A binder for this site on the large ribosomal subunit protein uL23 from Phycisphaeraceae had to accommodate mixed chemistry: aliphatic and aromatic side chains lay among acidic and basic ones, with backbone groups available for hydrogen bonding. Nonpolar surface had to be covered without leaving polar groups unsatisfied. No binding was measured, and all structures and outcomes came from structure prediction.

Target sequence: MLDATQIIKRPIITEKTTWEAGSRNRYAFEIHKDATKPQVAASIAKLYGVRVESVATMNRKGEAKRNRYGTTTTPTVKRAIVQLHAEDSIDLY

Starting nanobody (VHH): QVQLVETGGGLVQPGGSLRLSCTASGFISRSNPMTWYRQAPGKQRELVAVINKNGDYTNYTDSVRGRFTISRDNTKNMVYLQMNSLKPEDTAVYYCNVFGYESWGQGTQVTVSS

In silico complex, binder last:
């Protein structure tokens, strides 16, 4: 089983994700490509000490890059959107 | 931004011990997991240890498990790394940080050599 620090790589901090954290108690994280929703929930609970209501995961498609040997694609990055219980929060900002 | 000041490094013989300290300014450090990383010359920075905000979850990279202990004192904004049974391969600059953050302090050099 992957450890929590291998499941959760880093928070994704942008103007949009900051707004969603403050407005909807939803937090975005980059996660391991093989991470499952239950693994993400457990890992966030361990790392941040919070109760997780739900997790949505998505893959961010890699971009094609052209070079003199042909086209390459950057790695796919997996994301999770984590919804916390109303009584809990994560202070990332 | 988070300001991070690492201290406690030095030169020590194999088998020796050191205790690193990290002063991490601001509310963010108290409310988030804290980490120790290390970087040897020419190598990538690697995670060494993690502790969550309450101290009830810790974990370590395999190469230091059983020898290093991470701890924190939130009333003093301090994070510690107790390093025992030091080996030459532990030689590196050690950094503390908030988990997942990319801003780094200057670090503290640990050198394990006879």
């Amino acid at each position: 089983m992957l450890d929590a620090t291998q499941i959760i790589k880093r928070p994704i901090i942008t103007e949009k994700t900051t707004w969603e954290a403050g407005s909807r108690n939803r937090y975005a994280f980059e996660i391991h490509k093989d991470a499952t929703k239950p693994q993400v929930a457990a890992s966030i609970a361990k790392l941040y000490g919070v109760r997780v209501e739900s997790v949505a995961t998505m893959n961010r498609k890699g971009e094609a890059k052209r070079n003199r040997y042909g086209t390459t694609t950057t790695p796919t990055v997996k994301r999770a959107i984590v919804q916390l219980h109303a009584e809990d929060s994560i202070d990332l900002y | 931004q988070v300001q991070l000041v690492e201290t406690g490094g030095g030169l020590v013989q194999p088998g020796g011990s050191l205790r690193l300290s990290c002063t991490a300014s601001g509310f963010i450090s108290r409310s988030n997991p804290m980490t120790w990383y290390r970087q040897a010359p020419g190598k990538q920075r690697e995670l060494v240890a993690v502790i969550n905000k309450n101290g009830d979850y810790t974990n370590y990279t395999d190469s230091v498990r059983g020898r290093f202990t991470i701890s924190r004192d939130n009333t003093k904004n301090m994070v510690y790394l107790q390093m025992n049974s030091l080996k030459p391969e532990d030689t590196a600059v050690y950094y503390c940080n908030v988990f997942g953050y990319e801003s780094w302090g200057q670090g503290t050099q640990v050198t394990v050599s006879s």

Numbering ran sequentially along each chain, without an antibody scheme. Residues belong to the binder unless marked as the target's. Each variant was built on the current lead, initially the starting nanobody, and compared with it.

D56T/Y101F changed D56 in CDR2, which had no stable contact, and Y101 in CDR3, which hydrogen-bonded to the backbone of target L92. The variant's predicted affinity was higher, and it became the current lead. T56 remained unengaged and F101 only grazed target L92. The hydrogen bond appeared dispensable, although the contacts did not explain the gain.

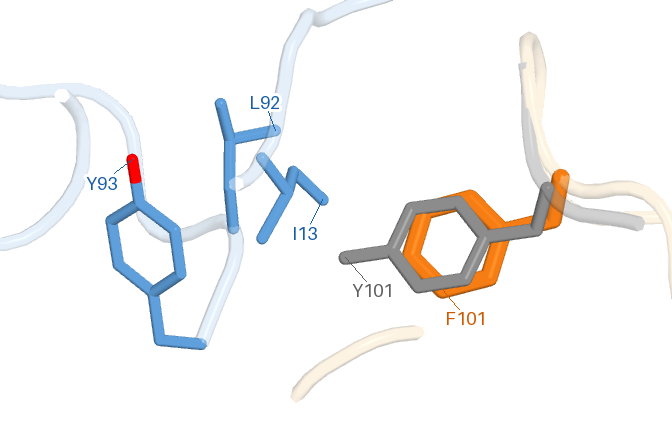
Y101F near target I13, L92 and Y93, with the old side chain gray, the new one orange and target residues blue. Each close-up shows one of several predicted models, with close polar atoms joined by dashes; a bond that most other predictions lack is treated as absent in the text.

P33V/Y57V replaced P33 in CDR1, which rested on target L47 and Y48, and Y57 in CDR2, which lay against target K46. The variant showed much poorer predicted binding. No reliable pose emerged, perhaps because valine could not cover the surface reached by the tyrosine ring.

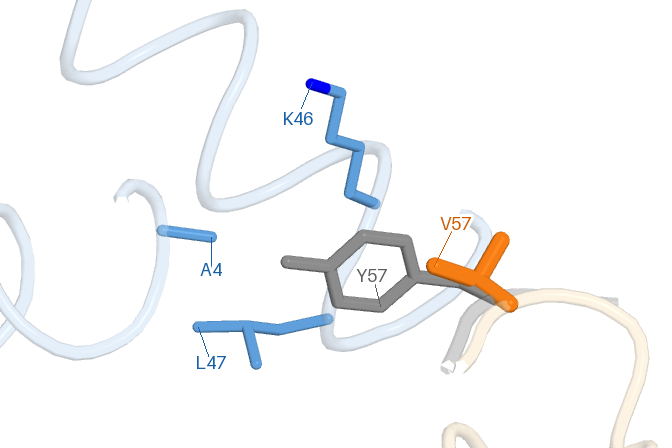
Y57V laid onto the earlier design's pose, with target A4, K46 and L47.

N52T/E102P altered N52 in CDR2, which bonded to the target K46 backbone and contacted target L47, and E102 in CDR3, a salt-bridge partner of target R10. Computed binding was essentially flat, and the lead was retained. T52 kept only the packing, P102 made no lasting contact, and S31 settled against target D91. Neither lost polar interaction seemed essential.

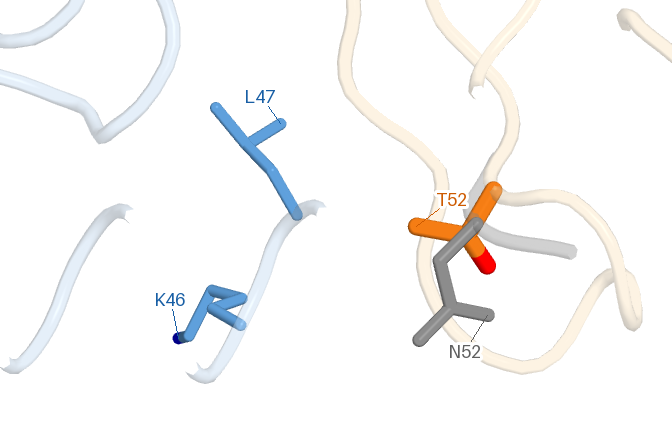
N52T beside target K46 and L47.

P33W/K53V exchanged the proline on target L47 and Y48 and a CDR2 lysine that brushed target Y48. This form was predicted to perform far worse than the current lead. Its placement was uncertain; an indole was plausibly too large for the proline's space.

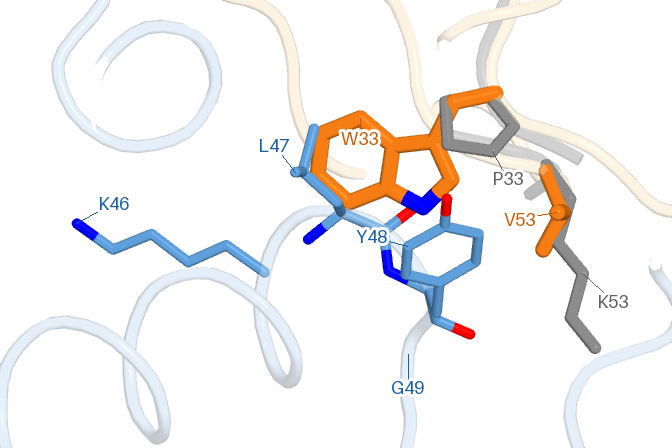
P33W/K53V laid onto the earlier design's pose, with target K46, L47, Y48 and G49.

N52Y/Y57W/N59V/F101I changed both residues contacting target K46, along with N59 (CDR2) and F101, which lightly touched target D3 and L92, respectively. Predicted affinity was much lower. The model found no convincing pose, possibly because two enlarged side chains crowded the same helix.

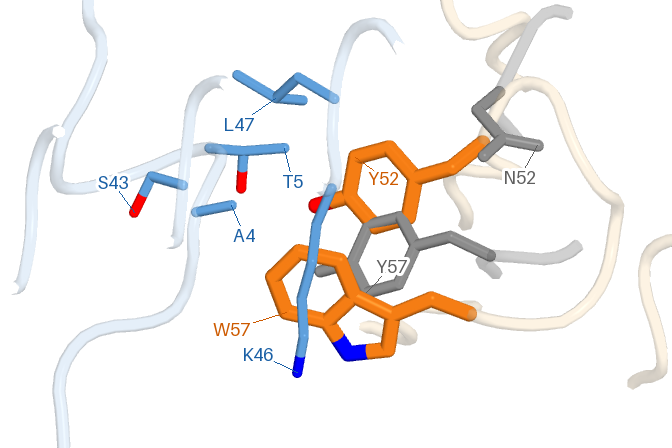
Y57W and N52Y with target A4, T5, S43, K46 and L47.

S31Q/Y57L replaced a CDR1 serine at the edge of target D91 and the tyrosine on target K46. Modelled binding was far poorer. No dependable complex formed, suggesting that hydrophobicity alone might not substitute for the flat ring at 57.

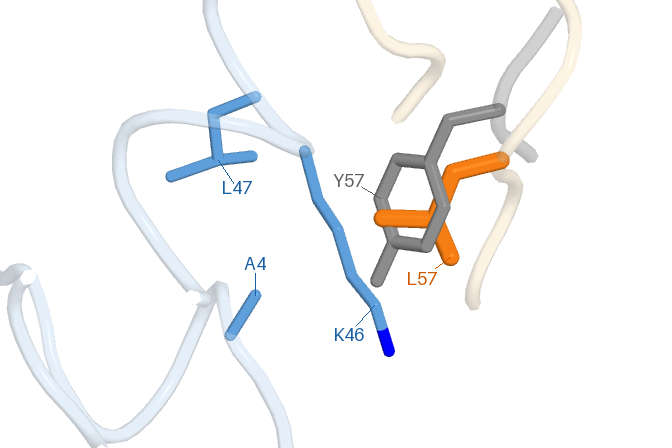
Y57L near target A4, K46 and L47.

S31G/Y57R/F99Q/G100E altered the same two positions and two in CDR3: F99, which packed against target T5, I8 and L47, and G100, which skimmed target K9, R10 and P11. Computed binding was sharply down. The pose was unresolved, and placing polar groups where two rings had covered nonpolar surface was a likely cause.

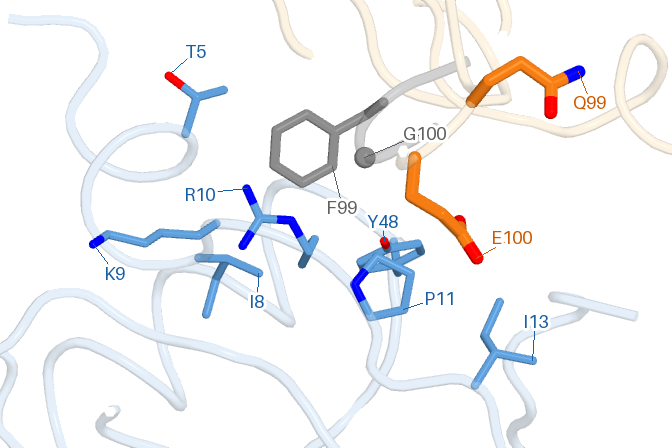
F99Q and G100E laid onto the earlier design's pose, with target T5, I8, K9, R10, P11 and Y48.

S31K/V50M/Y57H/N59M changed V50 (CDR2) and Y57, which contacted target T5 and K46, respectively, and the slight contacts of S31 and N59 with target D91 and D3. The variant was predicted to fare much worse than the current lead. It could not be placed reliably, and the four mutations could not be separated.

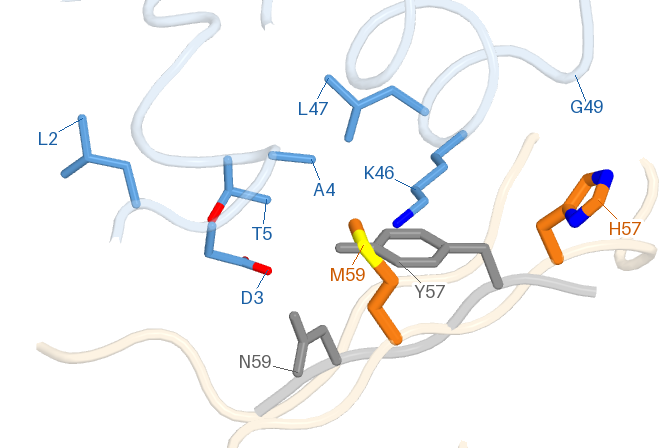
N59M and Y57H with target D3, A4, T5, K46 and L47.

P33V/F101S replaced the proline on target L47 and Y48 and the phenylalanine grazing target L92. Predicted affinity was lower. V33 kept both partners, while S101 had none. R30, N32 and Y57 gained packing, but F27, I28 and F99 lost their respective contacts with target D91, Y93 and L47. Because a pose survived with V33, Y57V was probably the more disruptive part of P33V/Y57V.

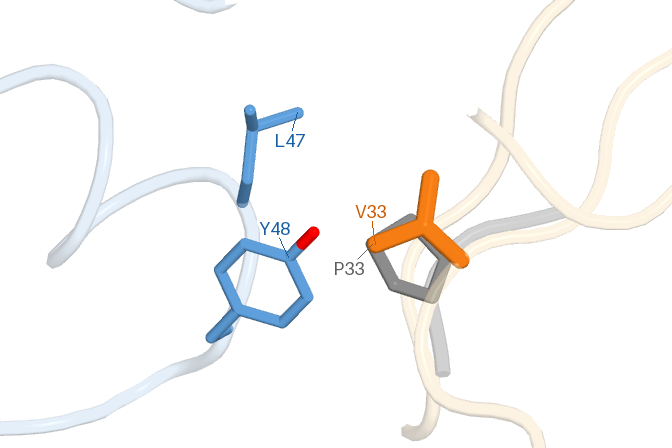
P33V against target L47 and Y48.

S31P/P33L changed the CDR1 residues bordering target D91 (S31) and resting on target L47 and Y48 (P33). The variant showed much poorer computed binding. P31 was unengaged, and although L33 reached both partners, the pose shifted. Despite some new packing elsewhere, N52 lost its hydrogen bond and F99 left target L47. Leucine may have pushed these neighbors away, or the new proline may have distorted the loop.

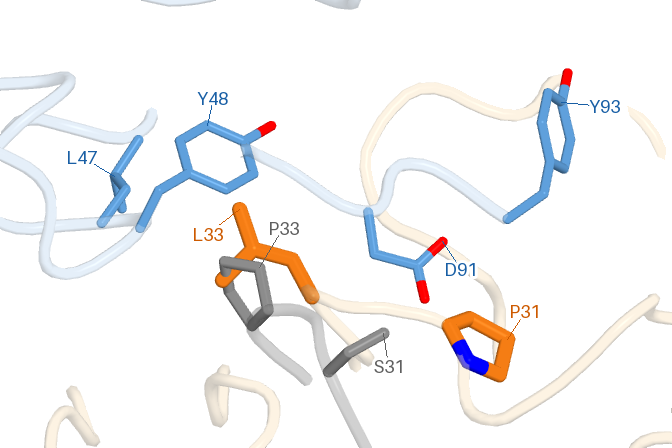
P33L/S31P with target L47, Y48, D91 and Y93.

S31N/N32L replaced the serine near target D91 and the adjacent asparagine, which bonded to that residue's backbone. Predicted binding was up, and this variant became the current lead. N31 hydrogen-bonded to target D91 while L32 packed against target Y48. K53 and Y57 gained contacts with target G49 and L47, respectively, and F27 left target D91. The pair probably kept a polar link while adding nonpolar cover for the target's ring.

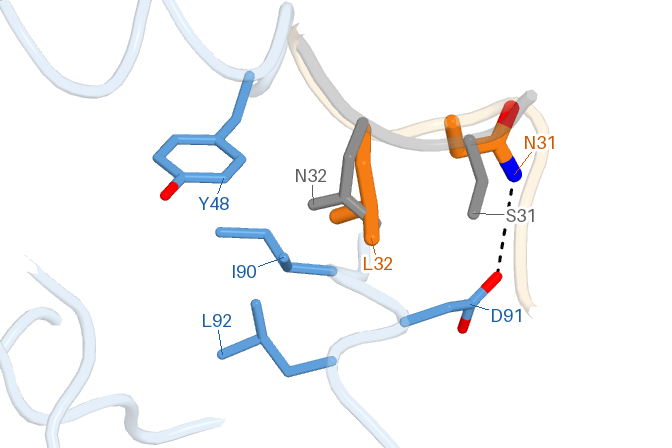
N32L/S31N with target Y48, I90, D91 and L92.

K53Y/G55K changed K53, now touching target G49 and bonded to its backbone, and the unengaged G55 in CDR2. This form was predicted to perform on a par with the current lead and was not kept. Neither new residue held a contact, suggesting that the lysine had contributed little.

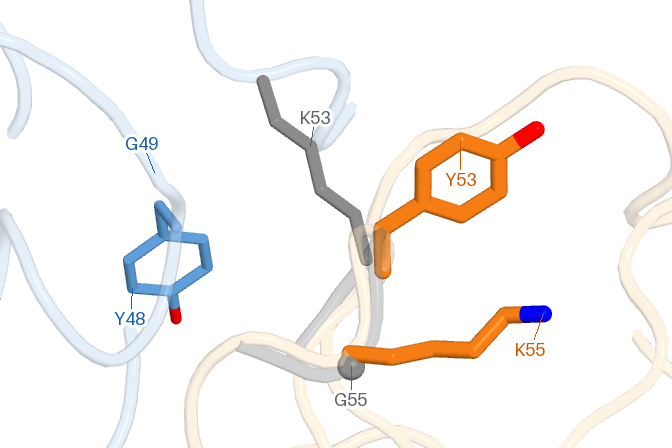
K53Y/G55K near target Y48 and G49.

S29G/Y57R/F99H/G100L altered S29 (CDR1), marginal to target D91; Y57, now bonded to target D3 and packed against target A4, K46 and L47; F99, on target T5, I8 and L47; and G100, beside target K9 to P11. Modelled affinity was far lower. No trustworthy pose remained, consistent with a need for both original rings, although leucine at 100 may also have clashed.

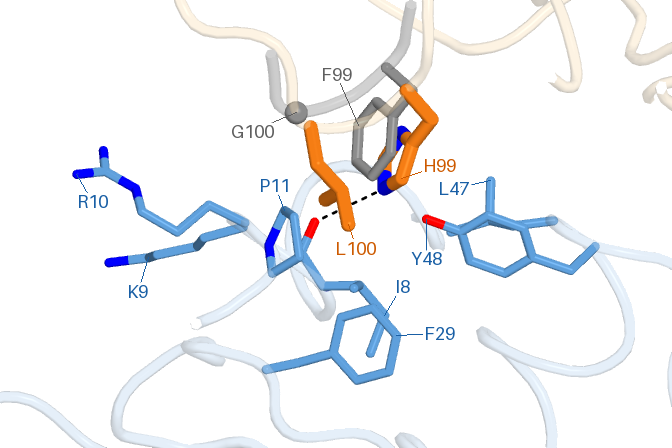
F99H and G100L with target I8, K9, R10, P11, L47 and Y48.

P33M/N52F/G100N/F101Q replaced P33 and N52, which together contacted target K46 to Y48, and G100 and F101, which lightly touched target K9 to P11 and L92. The variant showed much poorer predicted binding. Its orientation was undetermined, perhaps because of added bulk around target L47.

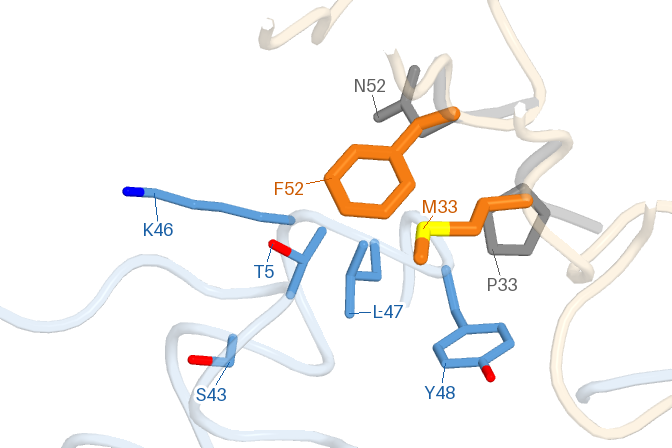
N52F and P33M laid onto the earlier design's pose, with target T5, S43, K46, L47 and Y48.

K53Y/E102D changed the lysine on target G49 and the glutamate paired with target R10. Computed binding was about flat, so the lead stood. Y53 packed along target L47 to G49 and formed a backbone-to-backbone hydrogen bond with target L47, while F101 reached target P11 and I13. The salt bridge disappeared, as did the contact of framework L47 with target T5, so gains and losses may have cancelled.

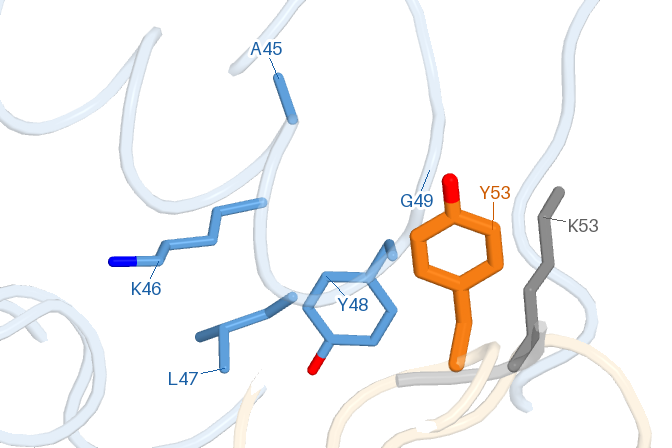
K53Y with target A45, K46, L47, Y48 and G49.

N52D/F99E introduced acids in place of the asparagine bonded to the target K46 backbone and the ring on target T5, I8 and L47. This form was predicted to perform far worse than the current lead. No credible pose was obtained. Burying a carboxylate against nonpolar residues was probably costly, and aspartate lacked the amide's hydrogen-bond donor.

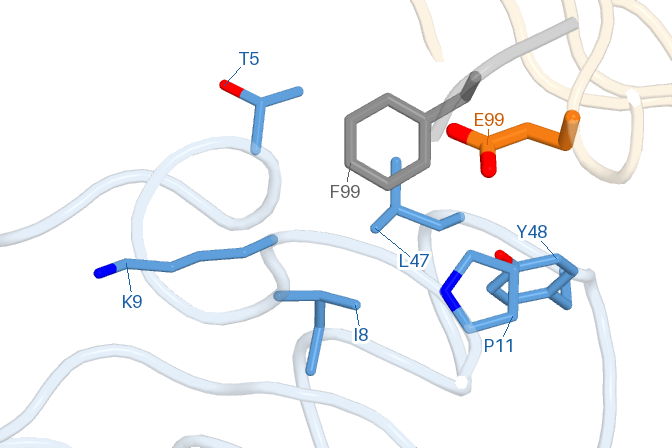
F99E laid onto the earlier design's pose, with target T5, I8, K9, P11, L47 and Y48.

K53D/Y57F replaced the lysine on target G49 and the tyrosine that bonded to target D3 and covered target A4, K46 and L47. Predicted affinity was lower. F57 retained only target K46 and L47, and framework L47 left target T5. D53 contacted target Y48 and bonded backbone to backbone with target L47, while R30 engaged target D91 to Y93. The ring apparently sustained the pose, and the missing hydroxyl may have explained the loss, though K53D could have contributed.

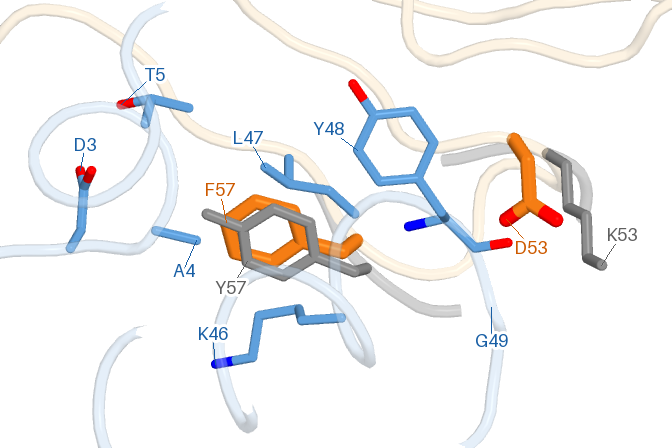
Y57F/K53D with target D3, A4, K46, L47, Y48 and G49.

V50T/N54L/T58I/E102D changed V50 on target T5, the unengaged CDR2 residues N54 and T58, and E102, paired with target R10. The variant showed better predicted binding and became the current lead. T50 stayed against target T5, whereas L54, I58 and D102 made no stable contacts. N31 gained backbone hydrogen bonds to target S89 and D91, L32 also reached target D91, and K53 lost its packing on target G49. The benefit may have been indirect and could not be assigned to one mutation.

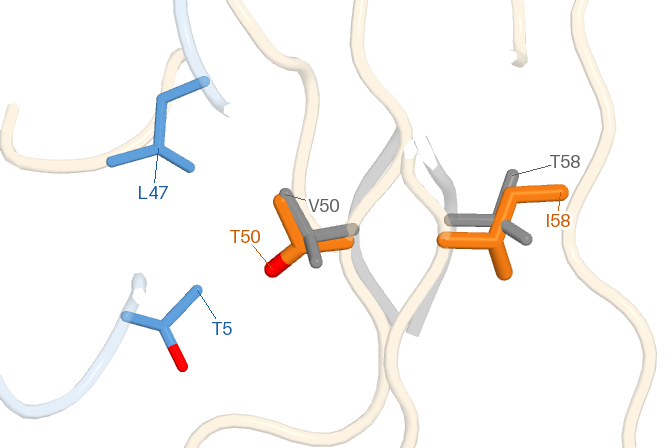
V50T and T58I with target T5 and L47.

That variant was the best overall, carrying S31N/N32L/V50T/N54L/D56T/T58I/Y101F/E102D. Its interface was modelled with confidence, and its predicted binding was far better than that of the starting nanobody.

Final sequence: QVQLVETGGGLVQPGGSLRLSCTASGFISRNLPMTWYRQAPGKQRELVATINKLGTYINYTDSVRGRFTISRDNTKNMVYLQMNSLKPEDTAVYYCNVFGFDSWGQGTQVTVSS

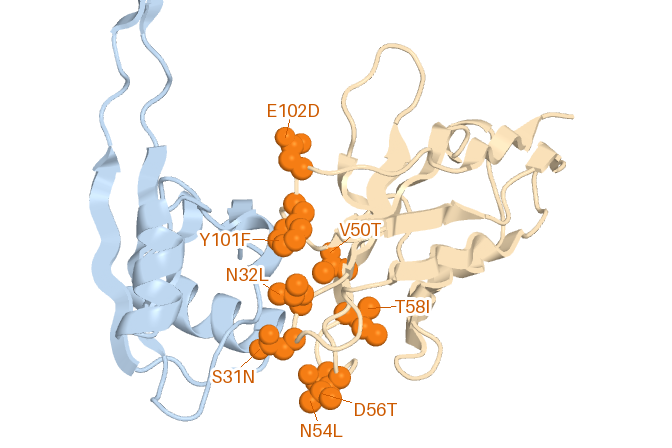
The final complex, with the target pale blue, the binder pale orange and side chains differing from the start as orange spheres.

The predictions favored close, largely nonpolar cover of target T5, I8, L47 and Y48, bordered by hydrogen bonds. At the center, they favored a compact proline at 33, phenylalanine at 99, and tyrosine at 57, whose ring lay on target K46 and L47 while its hydroxyl could engage target D3. Around these, they favored an amide at 31 paired with leucine at 32 facing target Y48 and D91, small side chains at 50 and 52, asparagine at 59 near target D3, and phenylalanine at 101 against target P11 and L92. Position 53 tolerated tyrosine, and the salt bridge to target R10 appeared unnecessary. Although always tested in combination, the changes to avoid on these predictions were added bulk at 33 or 52, polar or charged residues at 99, replacement of G100, and any substitute for Y57.